The target is a membrane protein from Streptomyces finlayi.

Target sequence: MPVVLTVFITALQAALWGYARNLAQSAAREGVTAGRMYGAGPGAGAAQARSVLKRRAGTNLTGHAVSTAGSSPNLIRITVTGRAQSLVPGIPDWPVTAQASGEVERWTVPQ

Starting nanobody binder (both chains are numbered sequentially): QVQLQESGGGLVQAGGSLRLSCAASGSGSLPLLMGWYRQAPGKEREQVAGISILGATKYADSVKGRFTISRDNDTVYLQMNSLKPEDTAVYYCAAVALLLTPGLELQQYWGQGTQVTVSS

In silico complex, binder last:
Amino acid sequence: MPVVLTVFITALQAALWGYARNLAQSAAREGVTAGRMYGAGPGAGAAQARSVLKRRAGTNLTGHAVSTAGSSPNLIRITVTGRAQSLVPGIPDWPVTAQASGEVERWTVPQ
Amino acid sequence: QVQLQESGGGLVQAGGSLRLSCAASGSGSLPLLMGWYRQAPGKEREQVAGISILGATKYADSVKGRFTISRDNDTVYLQMNSLKPEDTAVYYCAAVALLLTPGLELQQYWGQGTQVTVSS
Repeated sequence: MPVVLTVFITALQAALWGYARNLAQSAAREGVTAGRMYGAGPGAGAAQARSVLKRRAGTNLTGHAVSTAGSSPNLIRITVTGRAQSLVPGIPDWPVTAQASGEVERWTVPQ
Repeated sequence: QVQLQESGGGLVQAGGSLRLSCAASGSGSLPLLMGWYRQAPGKEREQVAGISILGATKYADSVKGRFTISRDNDTVYLQMNSLKPEDTAVYYCAAVALLLTPGLELQQYWGQGTQVTVSS
């Protein structure tokens, strides 16, 4: 098998993985944006992340899940996991993990 | 620009069979992944089956052994056998295509959906 063909297939697979990871990262960031707002919280963040995945995930990111582990009263952390589909028969799907975090929004009383 | 056109849906008795097809059209793209999703009322859309440009297949556990996905160039087929009432849903064709433009971007496309109804 020519080395050029192998490199080409590997590049396509890497592009699909990157596409899936960018989607997961986008979902995580949108979840953090929603969850960090005053009064919202990690649950609201996770719900927004799942909404993004519901709208945009297809064959490019499968088995996706959202976690708020690592969140605290001051910090929203959203982790999105899933799998990027393999192009090659017999090779398993590739794991994808993306994470975002942000501080909980606070309103300072003017002094 | 990729356009996906589904056909083959309809009403069938439990235990019956249907064959869905989806043709991808549009110049300047290479569909790397194609597949079928379904959404029943009040439920989340779920992947039913997928197939890559190189022939790698994936099936939901709920349809393994009953559904078969196949692909001929840019047309994908879903043979649905031993249908059950819980298979009732709108079935969507989906594709992830490499756009053959200066940007060489990947983009996901969806069809409009076809109704499959399995009566008991």

All structures and effects described here are computational predictions, assessed at the binding interface rather than measured.

## Variant 1: L106D

Problem: What does L106D, in CDR3 of the starting binder, do?

Solution: It is predicted to be strongly deleterious. Leu106 packs against Ala15, Leu16 and Tyr19 on a target helix, whereas the aspartate variant cannot be placed reliably. Burying a charge against this hydrophobic patch is probably costly.

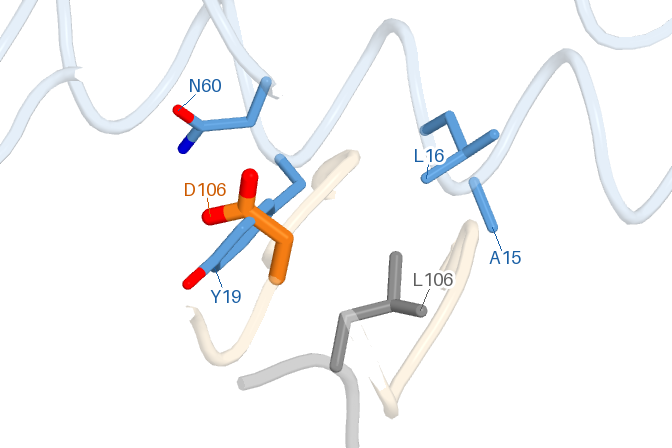
L106D laid onto the earlier design's pose near target Ala15, Leu16 and Tyr19, with the old side chain gray, the new one orange and target residues blue. Each close-up shows one of several predicted models, with close polar atoms joined by dashes; only those that persist from model to model count as bonds in the text.

## Variant 2: L54H

Problem: How does the starting binder respond to L54H in CDR2?

Solution: Predicted affinity is much lower. Leu54 rests against target Ile9 and Leu87, but with histidine no dependable binding arrangement emerges. A polar ring likely suits these aliphatic neighbors poorly.

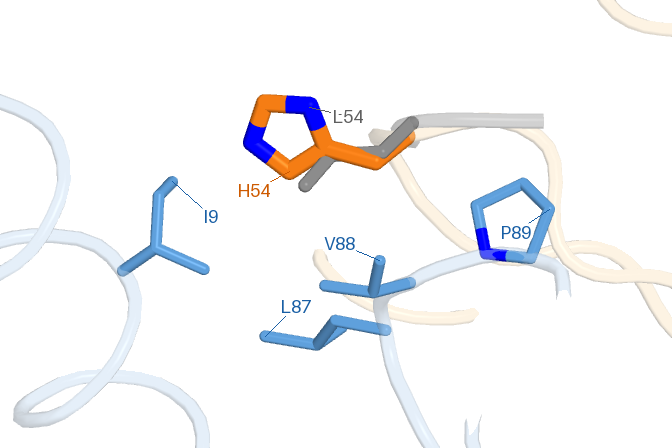
L54H with target Ile9, Leu87, Val88 and Pro89.

## Variant 3: L33T

Problem: What follows from L33T in CDR1?

Solution: The mutation is predicted to be neutral. Leu33 touches target Leu16, Thr59 and Gln85, while threonine reaches only Gln85. Binder Val96 also loses target Tyr19, but a new hydrogen bond from binder Gln108 to the target's Thr59 backbone may compensate. The starting design remains the current lead.

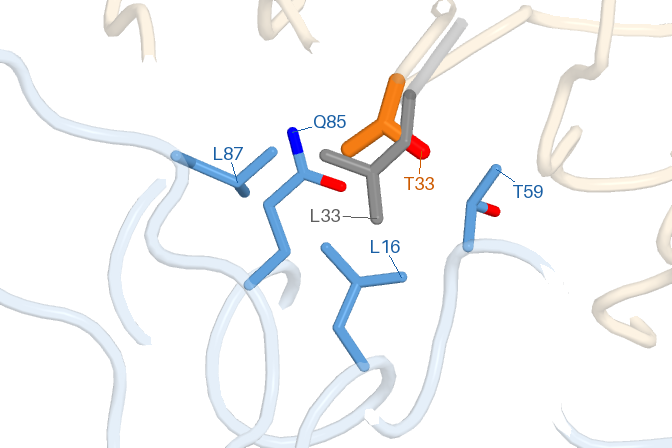
L33T with target Leu16, Thr59, Gln85 and Leu87.

## Variant 4: Q108T

Problem: Does Q108T in CDR3 alter predicted binding?

Solution: Yes, this variant is a better predicted binder. Gln108 hydrogen-bonds to target Tyr19 through its backbone. Threonine keeps that bond and adds another to Tyr19, suggesting that its short side chain places a hydroxyl conveniently close. This becomes the current lead.

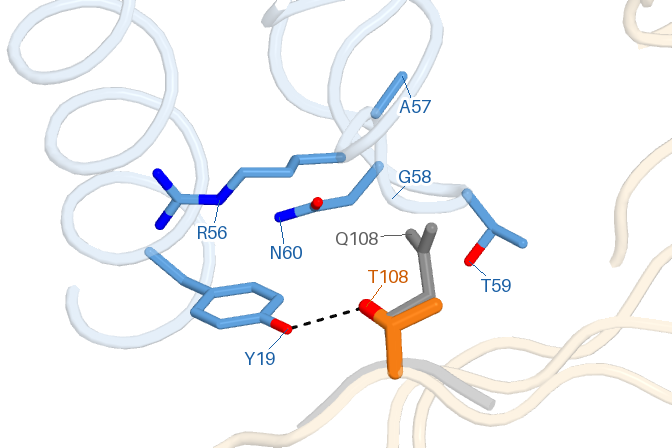
Q108T with target Tyr19, Thr59 and Asn60.

## Variant 5: A94N

Problem: What happens when A94N, in CDR3, is added to the current lead?

Solution: It is predicted to boost binding. Ala94 has no consistent target contact, but asparagine packs against the target loop at Gly58 and Thr59 and hydrogen-bonds to both the backbone and side chain of Thr59. Its amide seems well matched to this polar loop.

Elsewhere, binder Arg45 gains a hydrogen bond to the target's Lys54 backbone, binder Thr108 gains one to target Asn60, and binder Lys58 packs against target Asp93. A94N is carried forward.

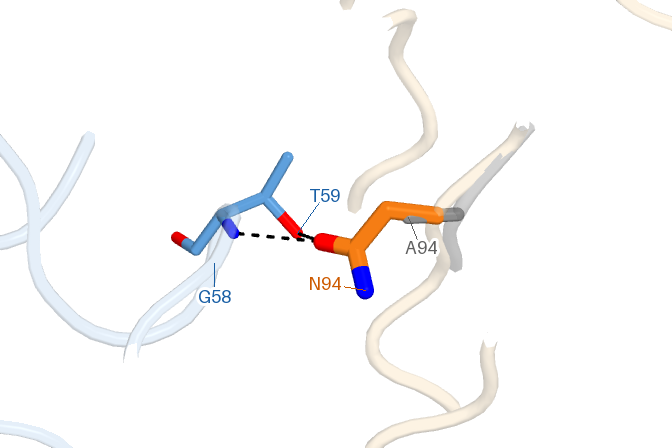
A94N with target Gly58 and Thr59.

## Variant 6: L32F and V96Q

Problem: How do L32F in CDR1 and V96Q in CDR3 fare together?

Solution: The pair is predicted to diminish binding sharply. In the current lead, Leu32 contacts target Leu12 and Leu16, and Val96 contacts target Tyr19, Thr59 and Asn60. The variant has no trustworthy modelled placement. Added bulk or polarity could disturb this packing, but neither mutation can be singled out here.

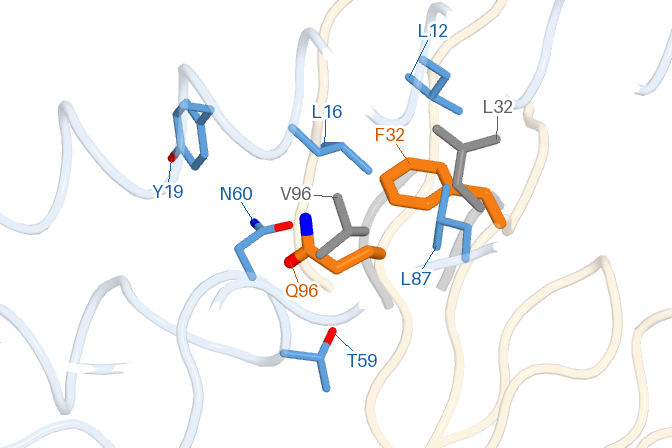
L32F and V96Q with target Leu12, Leu16, Tyr19, Thr59 and Asn60.

## Variant 7: G35A and G55L

Problem: What is the combined effect of G35A in CDR1 and G55L in CDR2?

Solution: Together they are predicted to be beneficial. Before and after, binder position 35 only grazes target Thr59, and position 55 only grazes target Pro89. Binder Asn94 even loses its bond to the Thr59 side chain, so the contacts do not explain the gain. Replacing glycines may steady the binder, though neither mutation is tested alone. Both join the current lead.

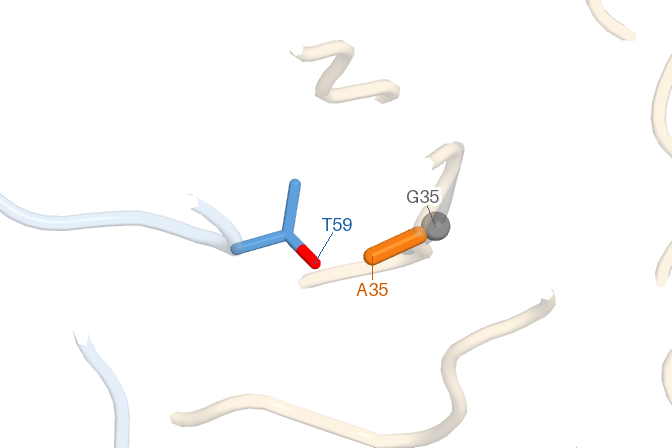
G35A with target Thr59.

## Variant 8: G50S

Problem: What does G50S in CDR2 do to the current lead?

Solution: Predicted affinity is essentially unchanged. Gly50 hardly reaches target Gln85, whereas serine hydrogen-bonds to it, and binder Leu33 picks up target Leu87. The new bond may merely repay the cost of removing water from these polar groups. Gly50 stays.

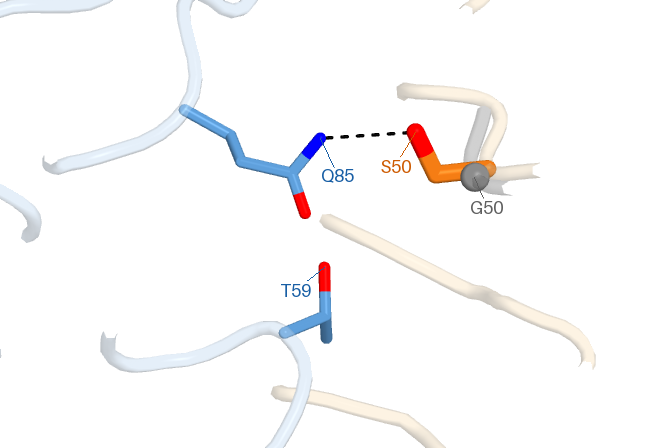
G50S with target Thr59 and Gln85.

## Variant 9: G50R and N94M

Problem: What comes of pairing G50R with N94M?

Solution: The variant is a far poorer predicted binder. Unlike glycine, Arg50 packs and hydrogen-bonds with target Gln85 and forms a salt bridge with target Asp93. Met94 still touches target Thr59 but lacks asparagine's bond to its backbone.

Binder Leu33 and Val96 also lose Thr59, and Val96 loses target Asn60, despite new binder contacts with target Leu87 and Val88. A loosened hold on the Thr59 loop may outweigh the gains, although the two mutations cannot be separated. Neither is kept.

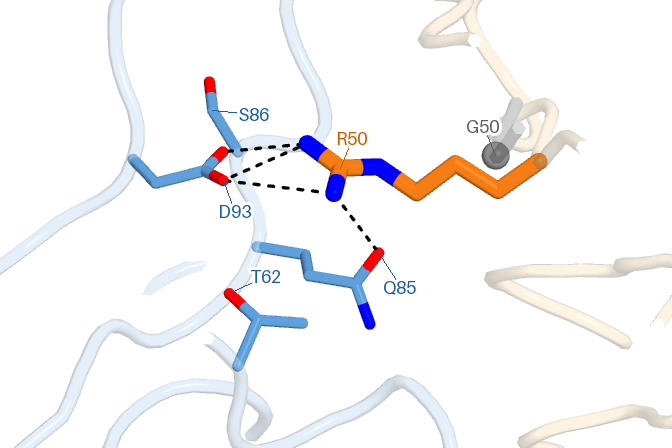
G50R with target Thr62, Gln85, Ser86 and Asp93.

## Variant 10: I53V

Problem: Does I53V in CDR2 matter?

Solution: The predicted effect is neutral. Isoleucine and valine both just brush target Leu87, so removing one carbon probably takes little from the interface. The current lead keeps Ile53.

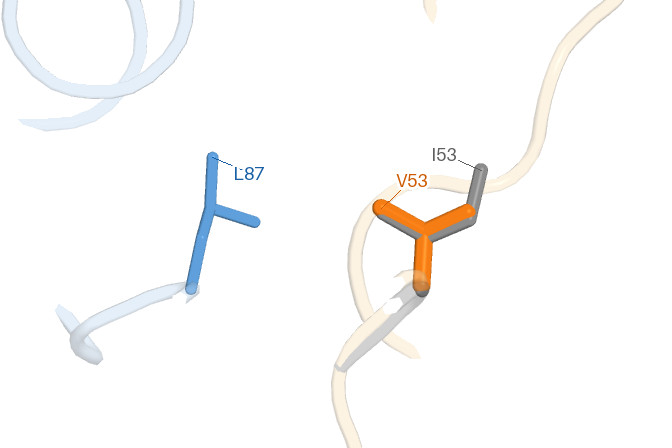
I53V with target Leu87.

## Variant 11: L32F

Problem: How does L32F behave on its own?

Solution: Predicted affinity is lower. Leucine spans target Leu12 and Leu16, but phenylalanine retains only Leu12, suggesting that a flat ring fits this helical surface less well. The drop is milder than in variant 6, which hints that V96Q contributed there, although the current lead has since changed.

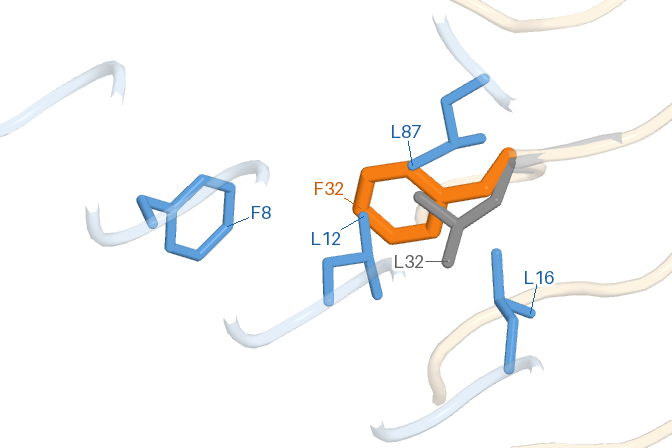
L32F with target Phe8, Leu12, Leu16 and Leu87.

## Variant 12: L32G

Problem: What if L32G removes that side chain altogether?

Solution: This is predicted to be highly deleterious. Glycine gives up leucine's packing against target Leu12 and Leu16, only skimming Leu12 and Leu87. Binder Asn94 loses its bond to the target's Thr59 backbone, and binder Ala56 and Val96 lose target Val88 and Tyr19, respectively.

New contacts with target Phe8, Leu87 and Val88 do not make up the difference. Leu32 appears to help seat the wider interface, and it stays.

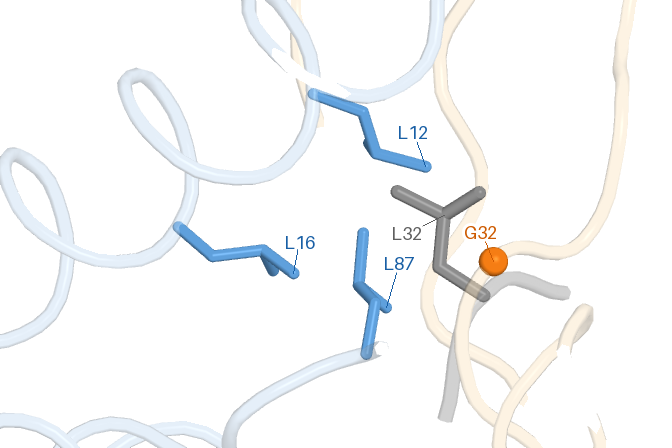
L32G with target Leu12, Leu16 and Leu87.

## Variant 13: N94S

Problem: How does N94S compare with the current lead?

Solution: It is a much poorer predicted binder. Asn94 packs against target Thr59 and bonds to its backbone, while serine scarcely reaches it, probably being too short. Binder Arg45 gains a hydrogen bond to the target's Ala57 backbone without rescuing the variant. Asn94 is retained.

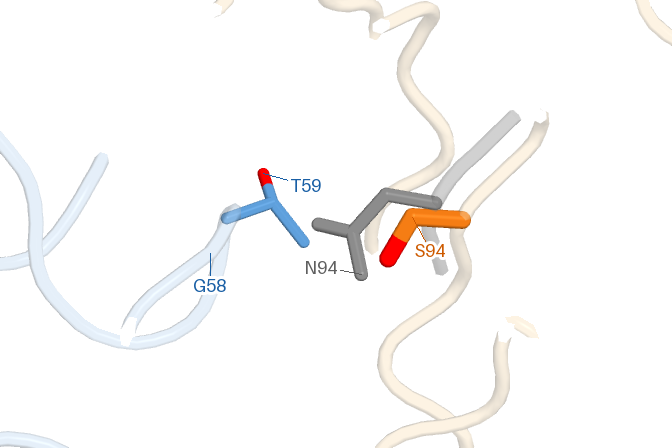
N94S with target Gly58 and Thr59.

## Variant 14: A35R

Problem: What is the effect of A35R in CDR1?

Solution: Predicted affinity falls steeply. Ala35 lies at the edge of contact with target Thr59, and the arginine variant yields no reliable complex. A site that accepts glycine and alanine may lack room for a long, charged side chain. Ala35 stays.

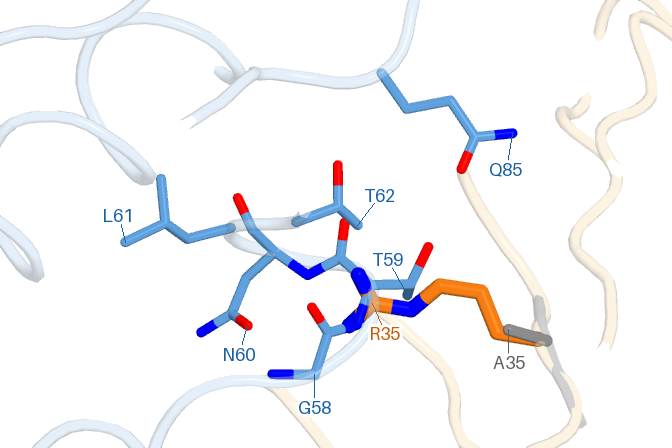
A35R laid onto the earlier design's pose near target Gly58, Thr59, Asn60 and Gln85.

## Variant 15: I51H and T108Y

Problem: What results from I51H in CDR2 together with T108Y?

Solution: The combination is predicted to diminish binding greatly. Neither residue at binder position 51 consistently touches the target. Tyr108 packs against target Tyr19 and Asn60 but loses threonine's hydrogen bonds to both. Binder Leu32 also loses target Leu12, while binder Leu33 gains target Leu87.

The missing bonds are a plausible cause, but His51 could also disturb the binder's fold. Both mutations are dropped.

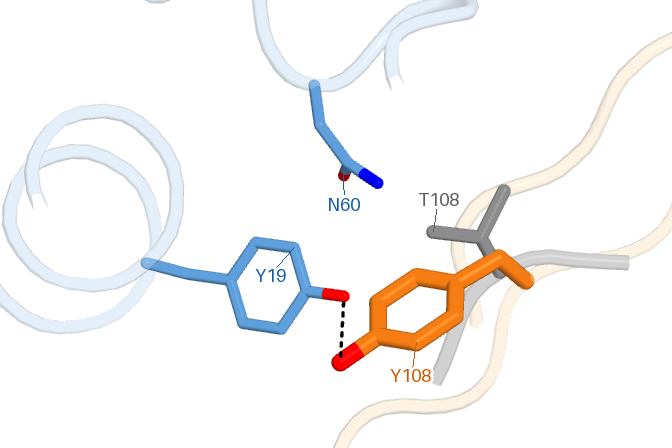
T108Y with target Tyr19 and Asn60.

## Variant 16: N94Q

Problem: What does lengthening the binder's amide side chain with N94Q do?

Solution: The mutation is predicted to be strongly deleterious. Like asparagine, glutamine packs against target Thr59 and bonds to its backbone, and it also touches target Gly58. The contacts therefore do not account for the loss, though the extra carbon may strain the fit. Asn94 stays.

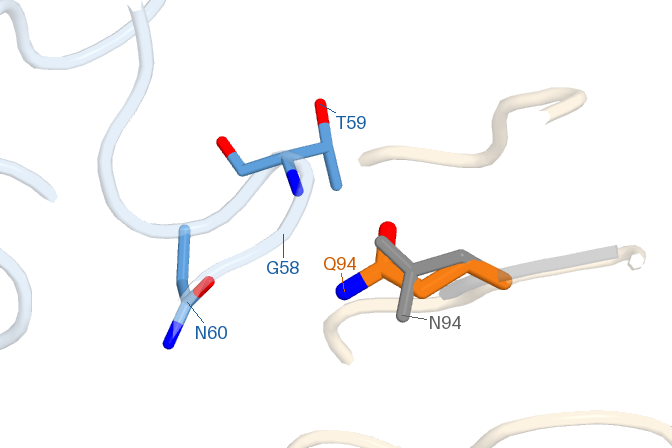
N94Q with target Gly58, Thr59 and Asn60.

## What the predictions favor

The best design is variant 7, carrying G35A, G55L, A94N and Q108T. Its interface is confidently modelled, and its predicted affinity is much higher than that of the starting binder.

Final sequence: QVQLQESGGGLVQAGGSLRLSCAASGSGSLPLLMAWYRQAPGKEREQVAGISILLATKYADSVKGRFTISRDNDTVYLQMNSLKPEDTAVYYCNAVALLLTPGLELQTYWGQGTQVTVSS

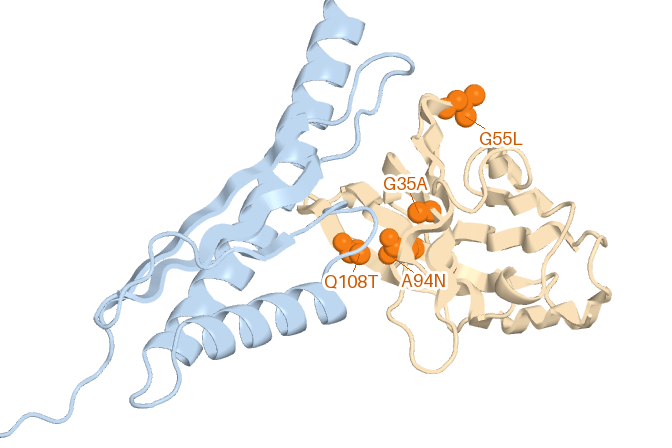
The whole final complex, with the target pale blue, the binder pale orange and side chains that differ from the start as orange spheres.

Against the target's hydrophobic surfaces, the predictions favor binder leucines: Leu32 on Leu12 and Leu16, Leu54 on Ile9 and Leu87, and Leu106 on Ala15, Leu16 and Tyr19. Around target Tyr19, Thr59 and Asn60, they favor compact polar residues, namely binder Asn94 and Thr108, with binder Val96 packing alongside.

Untested positions add support. Binder Tyr37 and Ser52 bond to the backbone of target loops, while binder Glu44 and Lys58 form salt bridges with target Lys54 and Asp93, respectively. Binder positions 33, 50 and 53 tolerate modest changes.

The predictions argue against aspartate at binder position 106, histidine at 54, phenylalanine or glycine at 32, and serine or glutamine at 94. They also favor keeping position 35 small. An added hydrogen bond or salt bridge is no guarantee of higher predicted affinity, as side-chain size and shape appear to matter just as much.